The target is a Cupin 2 conserved barrel domain-containing protein from the Patescibacteria group.

Target sequence: MEKLKFPWGELIIVSTTKELSVGMDIITPGSTPDEPGTYLKKGVAIYYVIDGKGLFQNKPIKRGDLIKIKAGQKMFLKNNSRKNLKILCVYLPPYDDANIGHKNQ

Starting nanobody, numbered sequentially along the chain like the target: DVQLVESGGGLVNPGGSLRLSCAASGRTVSDLTTGWFRQAPGKEREFVVAIFRRGITADAVSLEGRFTISRDNAKNTVYLQINSLRPEDTAVYYCASPRVTSGGPSMRPENFAYWGQGTLVTVSS

Structure prediction before any mutation:
């Protein structure tokens, strides 16, 4: 599987099809993969917490939590813990940087 | 369409540093994802580092941070800073960009549509 190193941790690209993409974010302590106010312009995303703890839109999340994200909704993850936070991320349609918008905080 | 031209390659001593340039025309570099790739003799083209449209960067995990990408929007140019050069870094270095409409995070060479001609970096042994 393709692995990419970012300032916030690692992305593992699990699968990409015409219909969806699946990635795993490994988020280091204190890090945020996206800027506050990040949202999808179209489609949906599903985040599933594989391991660790953190915040999604300032609400606690933990292993086993599933988060559904609609277009227009803010989607801000923060690892406020002392261990890695692992999130399985599914995007329908497949993740595309051009489909990522930003709102003022 | 975009044209990409690399420059700055040459012969360098081990432990040295080198800065490569990728001059873009046809499109503004702030509107592009730009990646650097390299190809050593007899090997496949491999991903080195990229800068996305919004400025975040990603590296190949195997290269452990010796390669830094930046861009200068005023000069419409992307740079690759290579530090602590080793003989294993000897390769032709390419800059590349995907089509805008296929801007997923994958850095596989087949996802890139626009390529420069390459610039040779030789690290003496």
């Amino acid at each position: 599987m393709e692995k990419l190193k970012f300032p916030w941790g690692e992305l593992i690209i699990v699968s990409t099809t015409k219909e969806l993409s699946v990635g795993m974010d490994i988020i280091t302590p204190g890090s945020t993969p996206d800027e506050p106010g990040t949202y999808l312009k179209k489609g949906v995303a599903i985040y599933y917490v594989i391991d660790g703890k953190g915040l999604f839109q300032n609400k606690p999340i933990k292993r086993g939590d599933l988060i559904k994200i609609k277009a227009g909704q803010k989607m801000f993850l923060k690892n406020n813990s002392r261990k890695n936070l692992k999130i399985l991320c599914v995007y329908l349609p497949p993740y595309d940087d051009a489909n990522i918008g930003h709102k003022n905080q | 369409d975009v044209q990409l031209v690399e420059s700055g390659g040459g012969l360098v001593n081990p432990g040295g540093s080198l800065r490569l340039s990728c001059a873009a025309s046809g499109r503004t570099v702030s509107d592009l994802t730009t990646g650097w790739f390299r190809q050593a003799p007899g090997k496949e083209r491999e991903f080195v580092v990229a800068i996305f449209r919004r400025g975040i960067t990603a590296d190949a995990v195997s290269l452990e941070g010796r390669f830094t990408i930046s861009r200068d929007n005023a000069k419409n140019t992307v740079y690759l800073q290579i530090n602590s050069l080793r003989p294993e870094d000897t390769a032709v270095y390419y800059c590349a960009s995907p089509r805008v409409t296929s801007g997923g995070p994958s850095m596989r060479p087949e996802n890139f549509a626009y390529w420069g001609q390459g610039t040779l970096v030789t690290v003496s042994s």

All structures and binding outcomes here are computer predictions, not measurements.

In the first trial, the binder bearing R108Y is predicted to perform far worse than the reference, meaning the best design so far, at this point the starting nanobody. R108, in the binder's CDR3, forms a salt bridge with target E2. Tyrosine cannot supply the positive charge, and the mutant has no reliably modelled position on the target, which suggests that the ion pair matters.

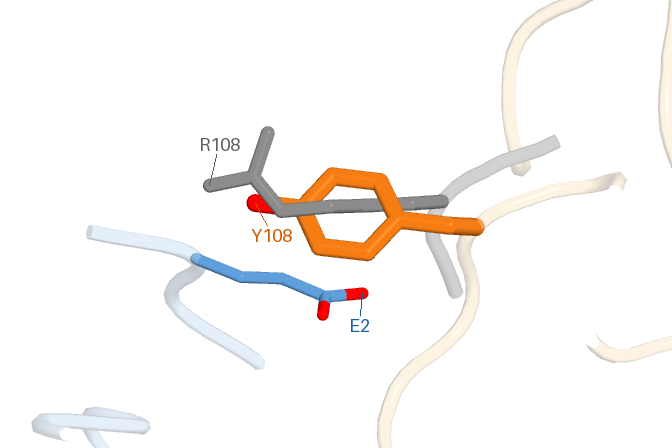
R108Y near target E2, with the old side chain in gray, the new one in orange and target residues in blue. Here and below, any dashes link polar atoms that lie close in one sampled model; the text counts only contacts that most of the models share.

The predicted consequence of S106I for complex formation is a large loss. Binder S106, also in CDR3, hydrogen bonds to target E2. Isoleucine has no hydroxyl and instead lies against target I13 and T16, while binder P105 loses its own contact with I13. The new packing appears to be a poor exchange for these interactions.

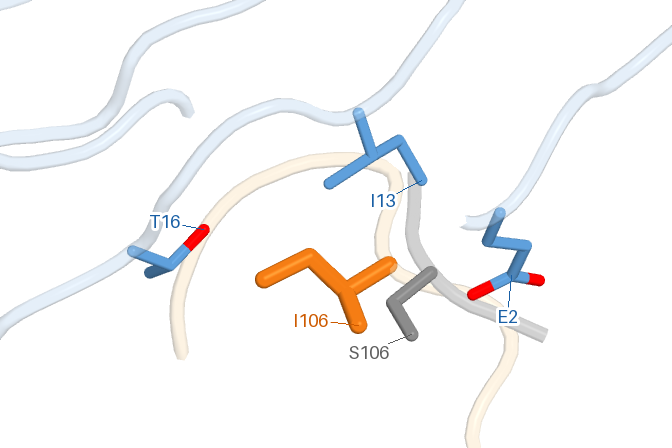
S106I with target E2, I13 and T16.

With I56T, the binder likely ranks below the reference. I56, in CDR2, rests against the ring of target F6, and threonine keeps that contact. The contacts alone therefore do not explain the decline, although a smaller, more polar side chain may be a poorer partner for an aromatic ring.

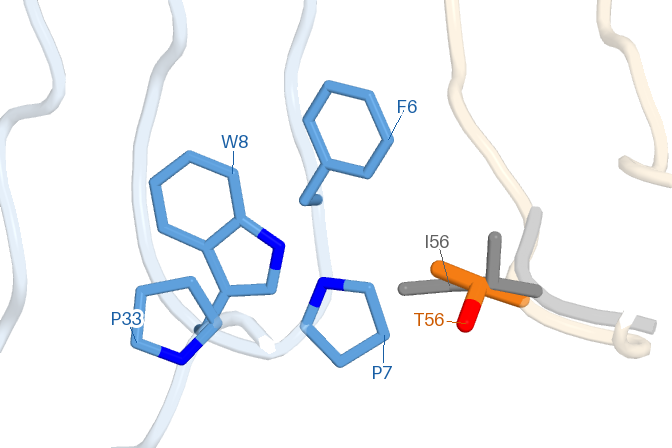
I56T with target F6, P7, W8 and P33.

S106V yields a binder predicted to grip the target much less firmly than the reference. Valine is smaller than the isoleucine tried earlier, but it too is branched and cannot make serine's hydrogen bond to target E2. This time no dependable arrangement of the complex emerges, so trimming the hydrophobic side chain offers no rescue.

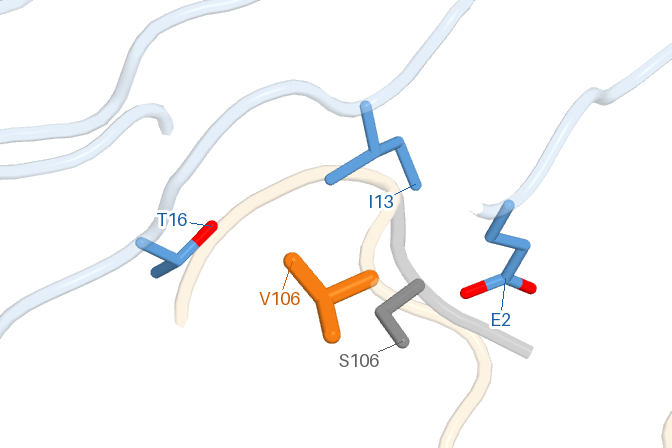
S106V with target E2, I13 and T16.

For R53Y, the model expects binding to hold about steady. Binder R53, in CDR2, only grazes target D97 and A98. Tyrosine settles against D97, while the neighboring binder residue R54 loses its salt bridge to that aspartate. The two changes may offset each other, and the mutation is not retained.

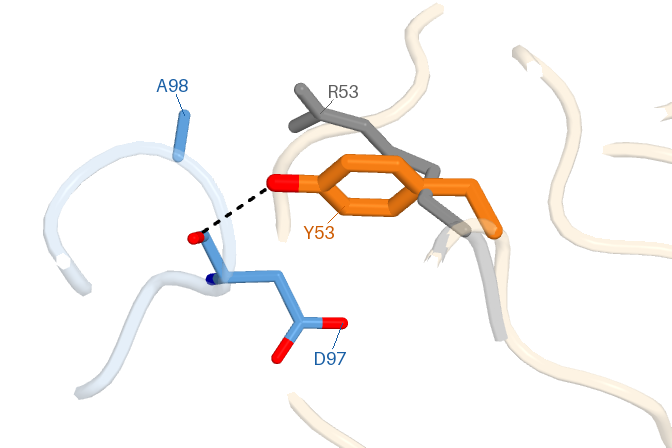
R53Y with target D97 and A98.

F52E is roughly neutral for predicted binding. Binder F52, in CDR2, lies against target F6, which glutamate merely brushes. Meanwhile binder R54 switches its salt bridge from target D97 to E35. That rearrangement might compensate for the lost ring contact, though the contacts do not settle why so drastic a substitution is tolerated.

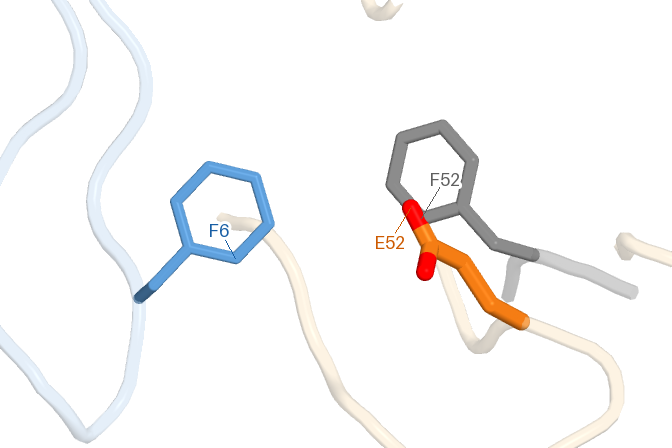
F52E with target F6.

The binder bearing I56Y underperforms the reference in the prediction. Tyrosine preserves isoleucine's contact with target F6 and adds hydrogen bonds to target Y95 and D97, so the contacts give no evident reason for the loss. Taken with I56T, the result suggests that this position prefers a medium-sized aliphatic side chain to either hydroxyl-bearing replacement.

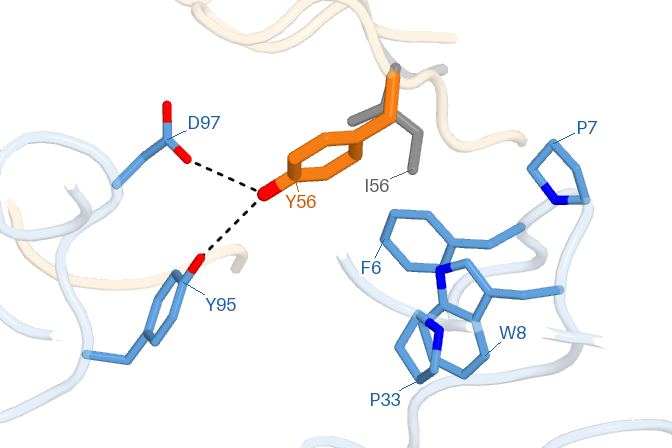
I56Y with target F6, P7, W8, P33, Y95 and D97.

R54N makes little computed difference to complex formation. In the reference, this CDR2 arginine forms a salt bridge with target D97, hydrogen bonds to the backbone of target I100, and both lies against and hydrogen bonds to target H102. The shorter, neutral asparagine holds no persistent contact. A residue can thus look well connected and yet appear dispensable.

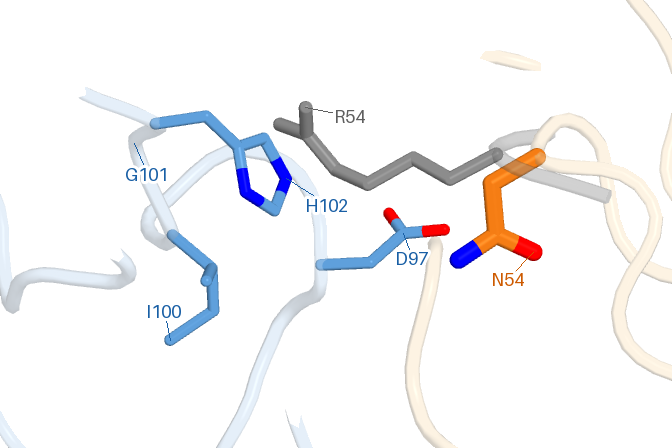
R54N with target D97, I100, G101 and H102.

With V100P, the binder likely ranks alongside the reference. Neither valine nor proline at this CDR3 position makes lasting contact with the target. Proline restricts the backbone and can reshape a loop from a distance, but any such effect brings no evident benefit or cost here.

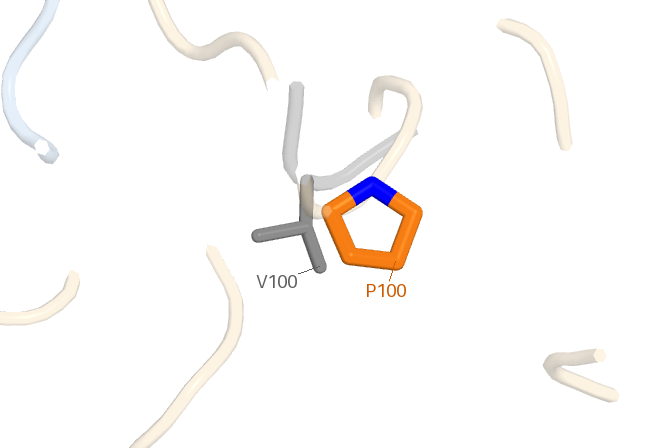
V100P, with no target residue close enough to be drawn.

F52V yields a binder expected to hold the target far more weakly than the reference. The short valine loses phenylalanine's contact with target F6 and finds no other steady partner. Lost packing is a plausible cause but an incomplete one, since glutamate is tolerated here while making little contact. Glutamate's longer reach or the accompanying R54 rearrangement may account for the difference.

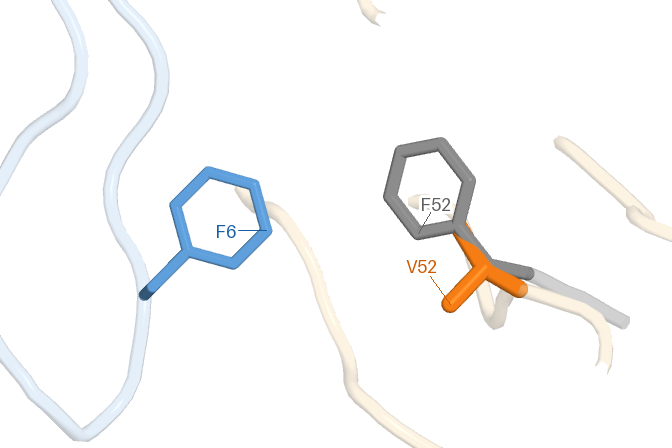
F52V with target F6.

For R108G, the model expects binding to fall sharply. Glycine removes the side chain that pairs with target E2 and may also loosen CDR3, and the complex can no longer be modelled with confidence. Since a bulky replacement and a minimal one both fare badly, the missing charge is a likelier explanation than size alone.

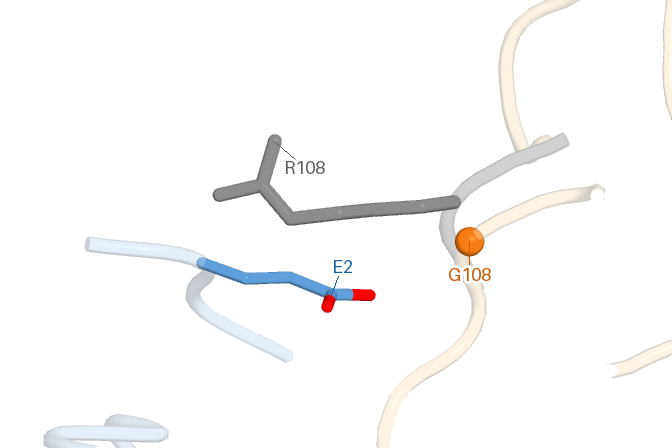
R108G with target E2.

M107K is a large loss for predicted binding. Binder M107, in CDR3, hydrogen bonds to target E2 through its backbone and lays its side chain against target L4. Lysine could in principle keep the backbone bond, but it brings a charge to a hydrophobic contact. That mismatch may be why the model finds no convincing placement for the binder.

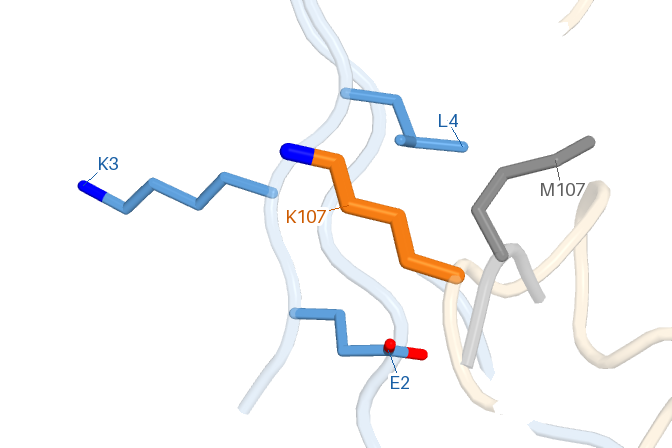
M107K with target E2, K3 and L4.

The binder bearing S106K is predicted to perform far worse than the reference. Lysine might seem a natural partner for target E2, to which the serine hydrogen bonds, yet the modelled complex is too uncertain to show any such pairing. Isoleucine, valine and lysine are all larger than serine and lack its hydroxyl, so the site probably needs a small, well-placed hydrogen bond donor.

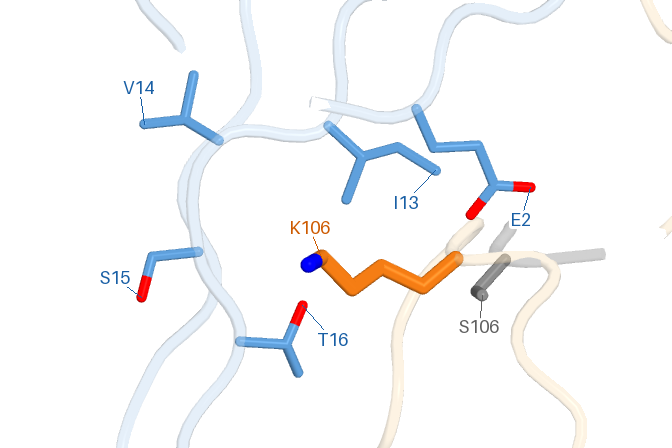
S106K with target E2, I13, V14, S15 and T16.

The computed effect of F52Y on complex formation is a large gain, and this mutant becomes the reference. Tyrosine keeps phenylalanine's contact with target F6, with no new hydrogen bond apparent, and binder R54 loses its salt bridge to target D97. These contacts do not explain the improvement. A ring with a polar tip may suit a partly exposed site, which would also fit glutamate faring better than valine.

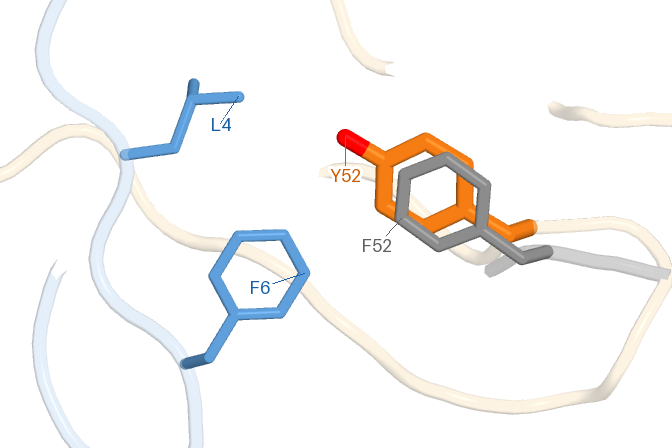
F52Y with target L4 and F6.

With R54I added to F52Y, the binder likely ranks below the reference. In this background, R54 only skims target Y95 and D97, and isoleucine has no stable contact. Elsewhere, binder S102 gains contact with target A98, and the backbone of binder G103 hydrogen bonds to target D96 and D97. The decline is not explained by these gains. Since asparagine was tolerated earlier, an exposed, branched hydrophobic group may be the liability.

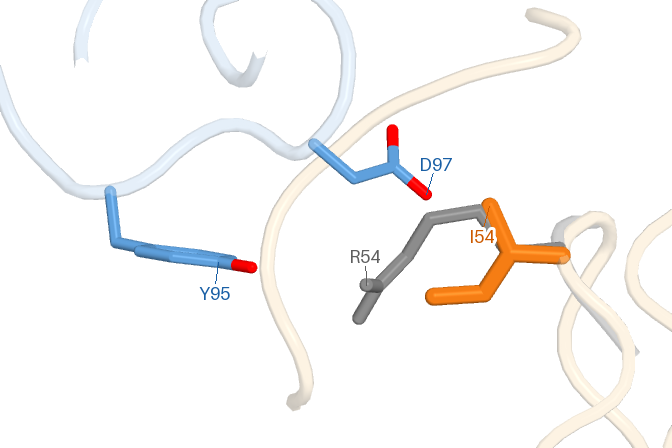
R54I with target Y95 and D97.

S102D yields a binder predicted to grip the target more firmly, and F52Y+S102D becomes the reference. Binder S102, in CDR3, has no steady contact, and aspartate only just reaches target D96, which carries the same charge. The benefit is therefore probably indirect. Binder R53 now rests against target D97 and the backbone of binder G103 hydrogen bonds to D96, suggesting that the loops sit better against this acidic stretch.

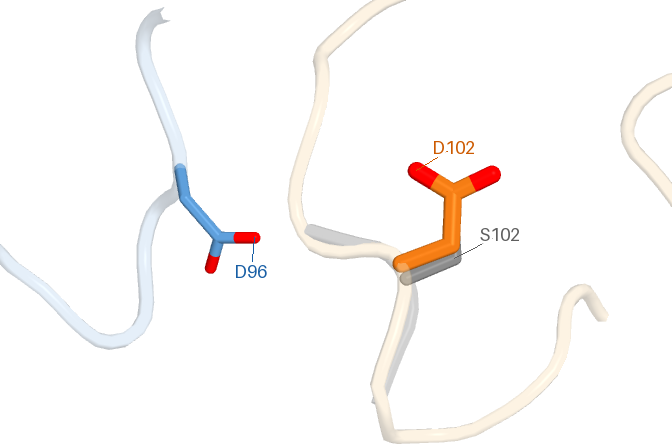
S102D with target D96.

For R54A, the model expects binding to stay about level, and the reference is unchanged. In the double mutant, R54 lies against target I100 and hydrogen bonds to target H102. Alanine gives up both interactions, and binder R53 loses its packing against target D97. As with asparagine, the arginine's contacts seem to contribute little net benefit.

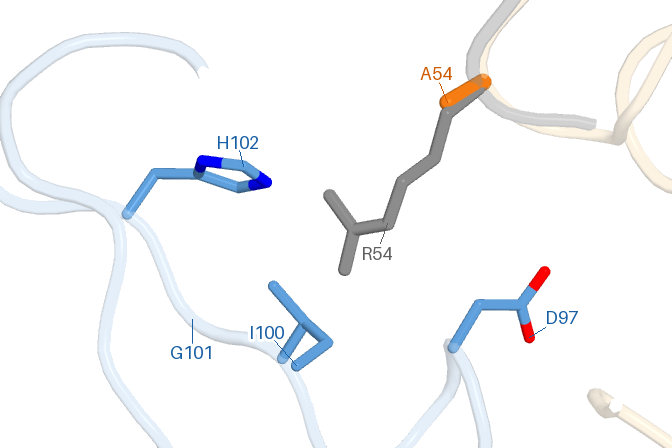
R54A with target D97, I100, G101 and H102.

D59Y is essentially neutral for computed binding and is not carried forward. Binder D59, in CDR2, shares a backbone-to-backbone hydrogen bond with target K5. Tyrosine preserves this bond and adds packing against K5. Binder R53 gains a salt bridge to target D96, while binder R54 loses its hydrogen bond to target H102 and binder I56 loses contact with target P7. The tolerance is consistent with an interaction made mainly through the backbone.

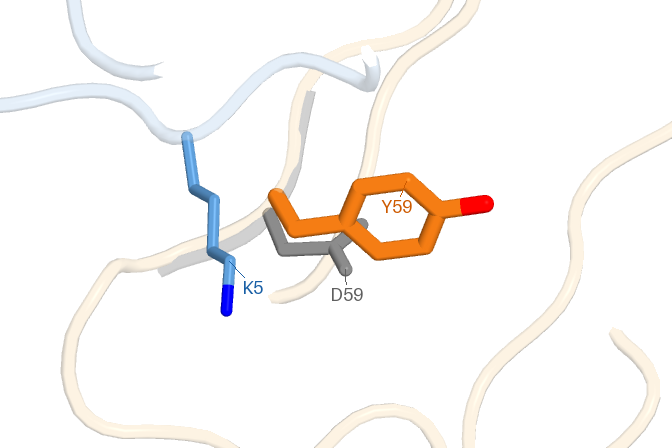
D59Y with target K5.

The binder bearing T57M falls far short of the reference in predicted binding. T57, in CDR2, makes only glancing contact with target K5, F6 and P7, yet with methionine no trustworthy model of the complex is obtained. Such light contacts do not account for the loss. Threonine may help shape the segment that presents binder I56 and A58 to F6, or the longer methionine may not fit.

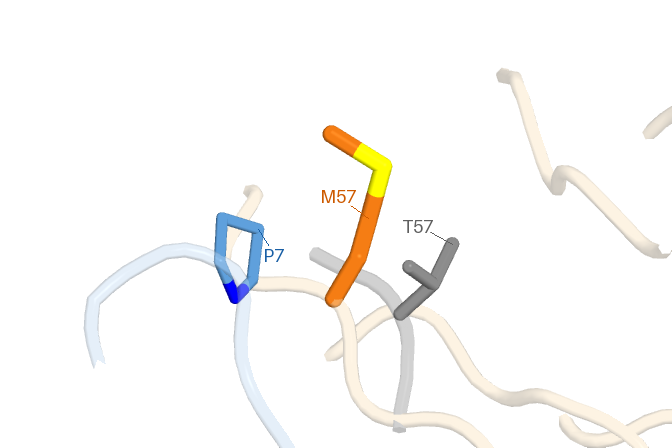
T57M with target P7.

The best design overall is F52Y+S102D, whose interface is modelled with confidence and whose predicted binding is far better than that of the starting nanobody.

Final sequence: DVQLVESGGGLVNPGGSLRLSCAASGRTVSDLTTGWFRQAPGKEREFVVAIYRRGITADAVSLEGRFTISRDNAKNTVYLQINSLRPEDTAVYYCASPRVTDGGPSMRPENFAYWGQGTLVTVSS

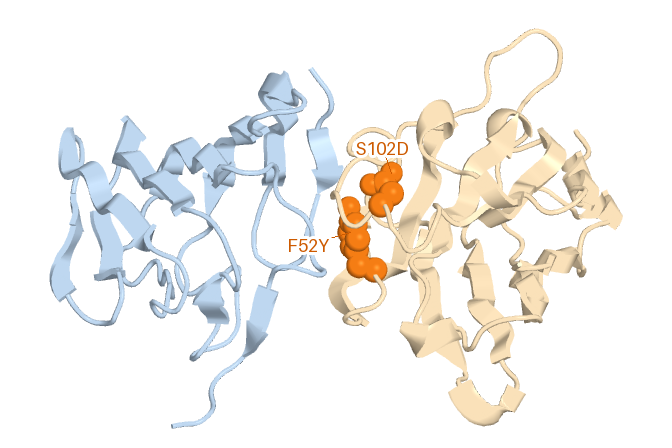
The final complex, with the target in pale blue, the binder in pale orange and the side chains changed by F52Y+S102D as orange spheres.

The predictions favor a binder that engages the target's N-terminal segment closely. Target E2 is met by a small hydroxyl at binder position 106, the backbone of 107 and a positive charge at 108, while the hydrophobic M107 and framework F47 cover target L4. Binder P105 lies against target L11 and I13. Around target F6, the preferred side chains are tyrosine at 52 and the aliphatic isoleucine at 56, with A58 alongside and threonine kept at 57. Target K5 pairs with the backbone of binder position 59 and forms a salt bridge with framework E64.

At the target's acidic D96 and D97, the predictions favor aspartate at binder position 102, probably for its support of the contacts made by binder R53 and the G103 backbone. Binder positions 53, 54, 59 and 100 each tolerate some substitution, though none of those changes improves predicted binding. The changes to avoid are larger side chains at 106, loss of the charge at 108, lysine at 107, valine at 52, isoleucine at 54, threonine or tyrosine at 56, and methionine at 57.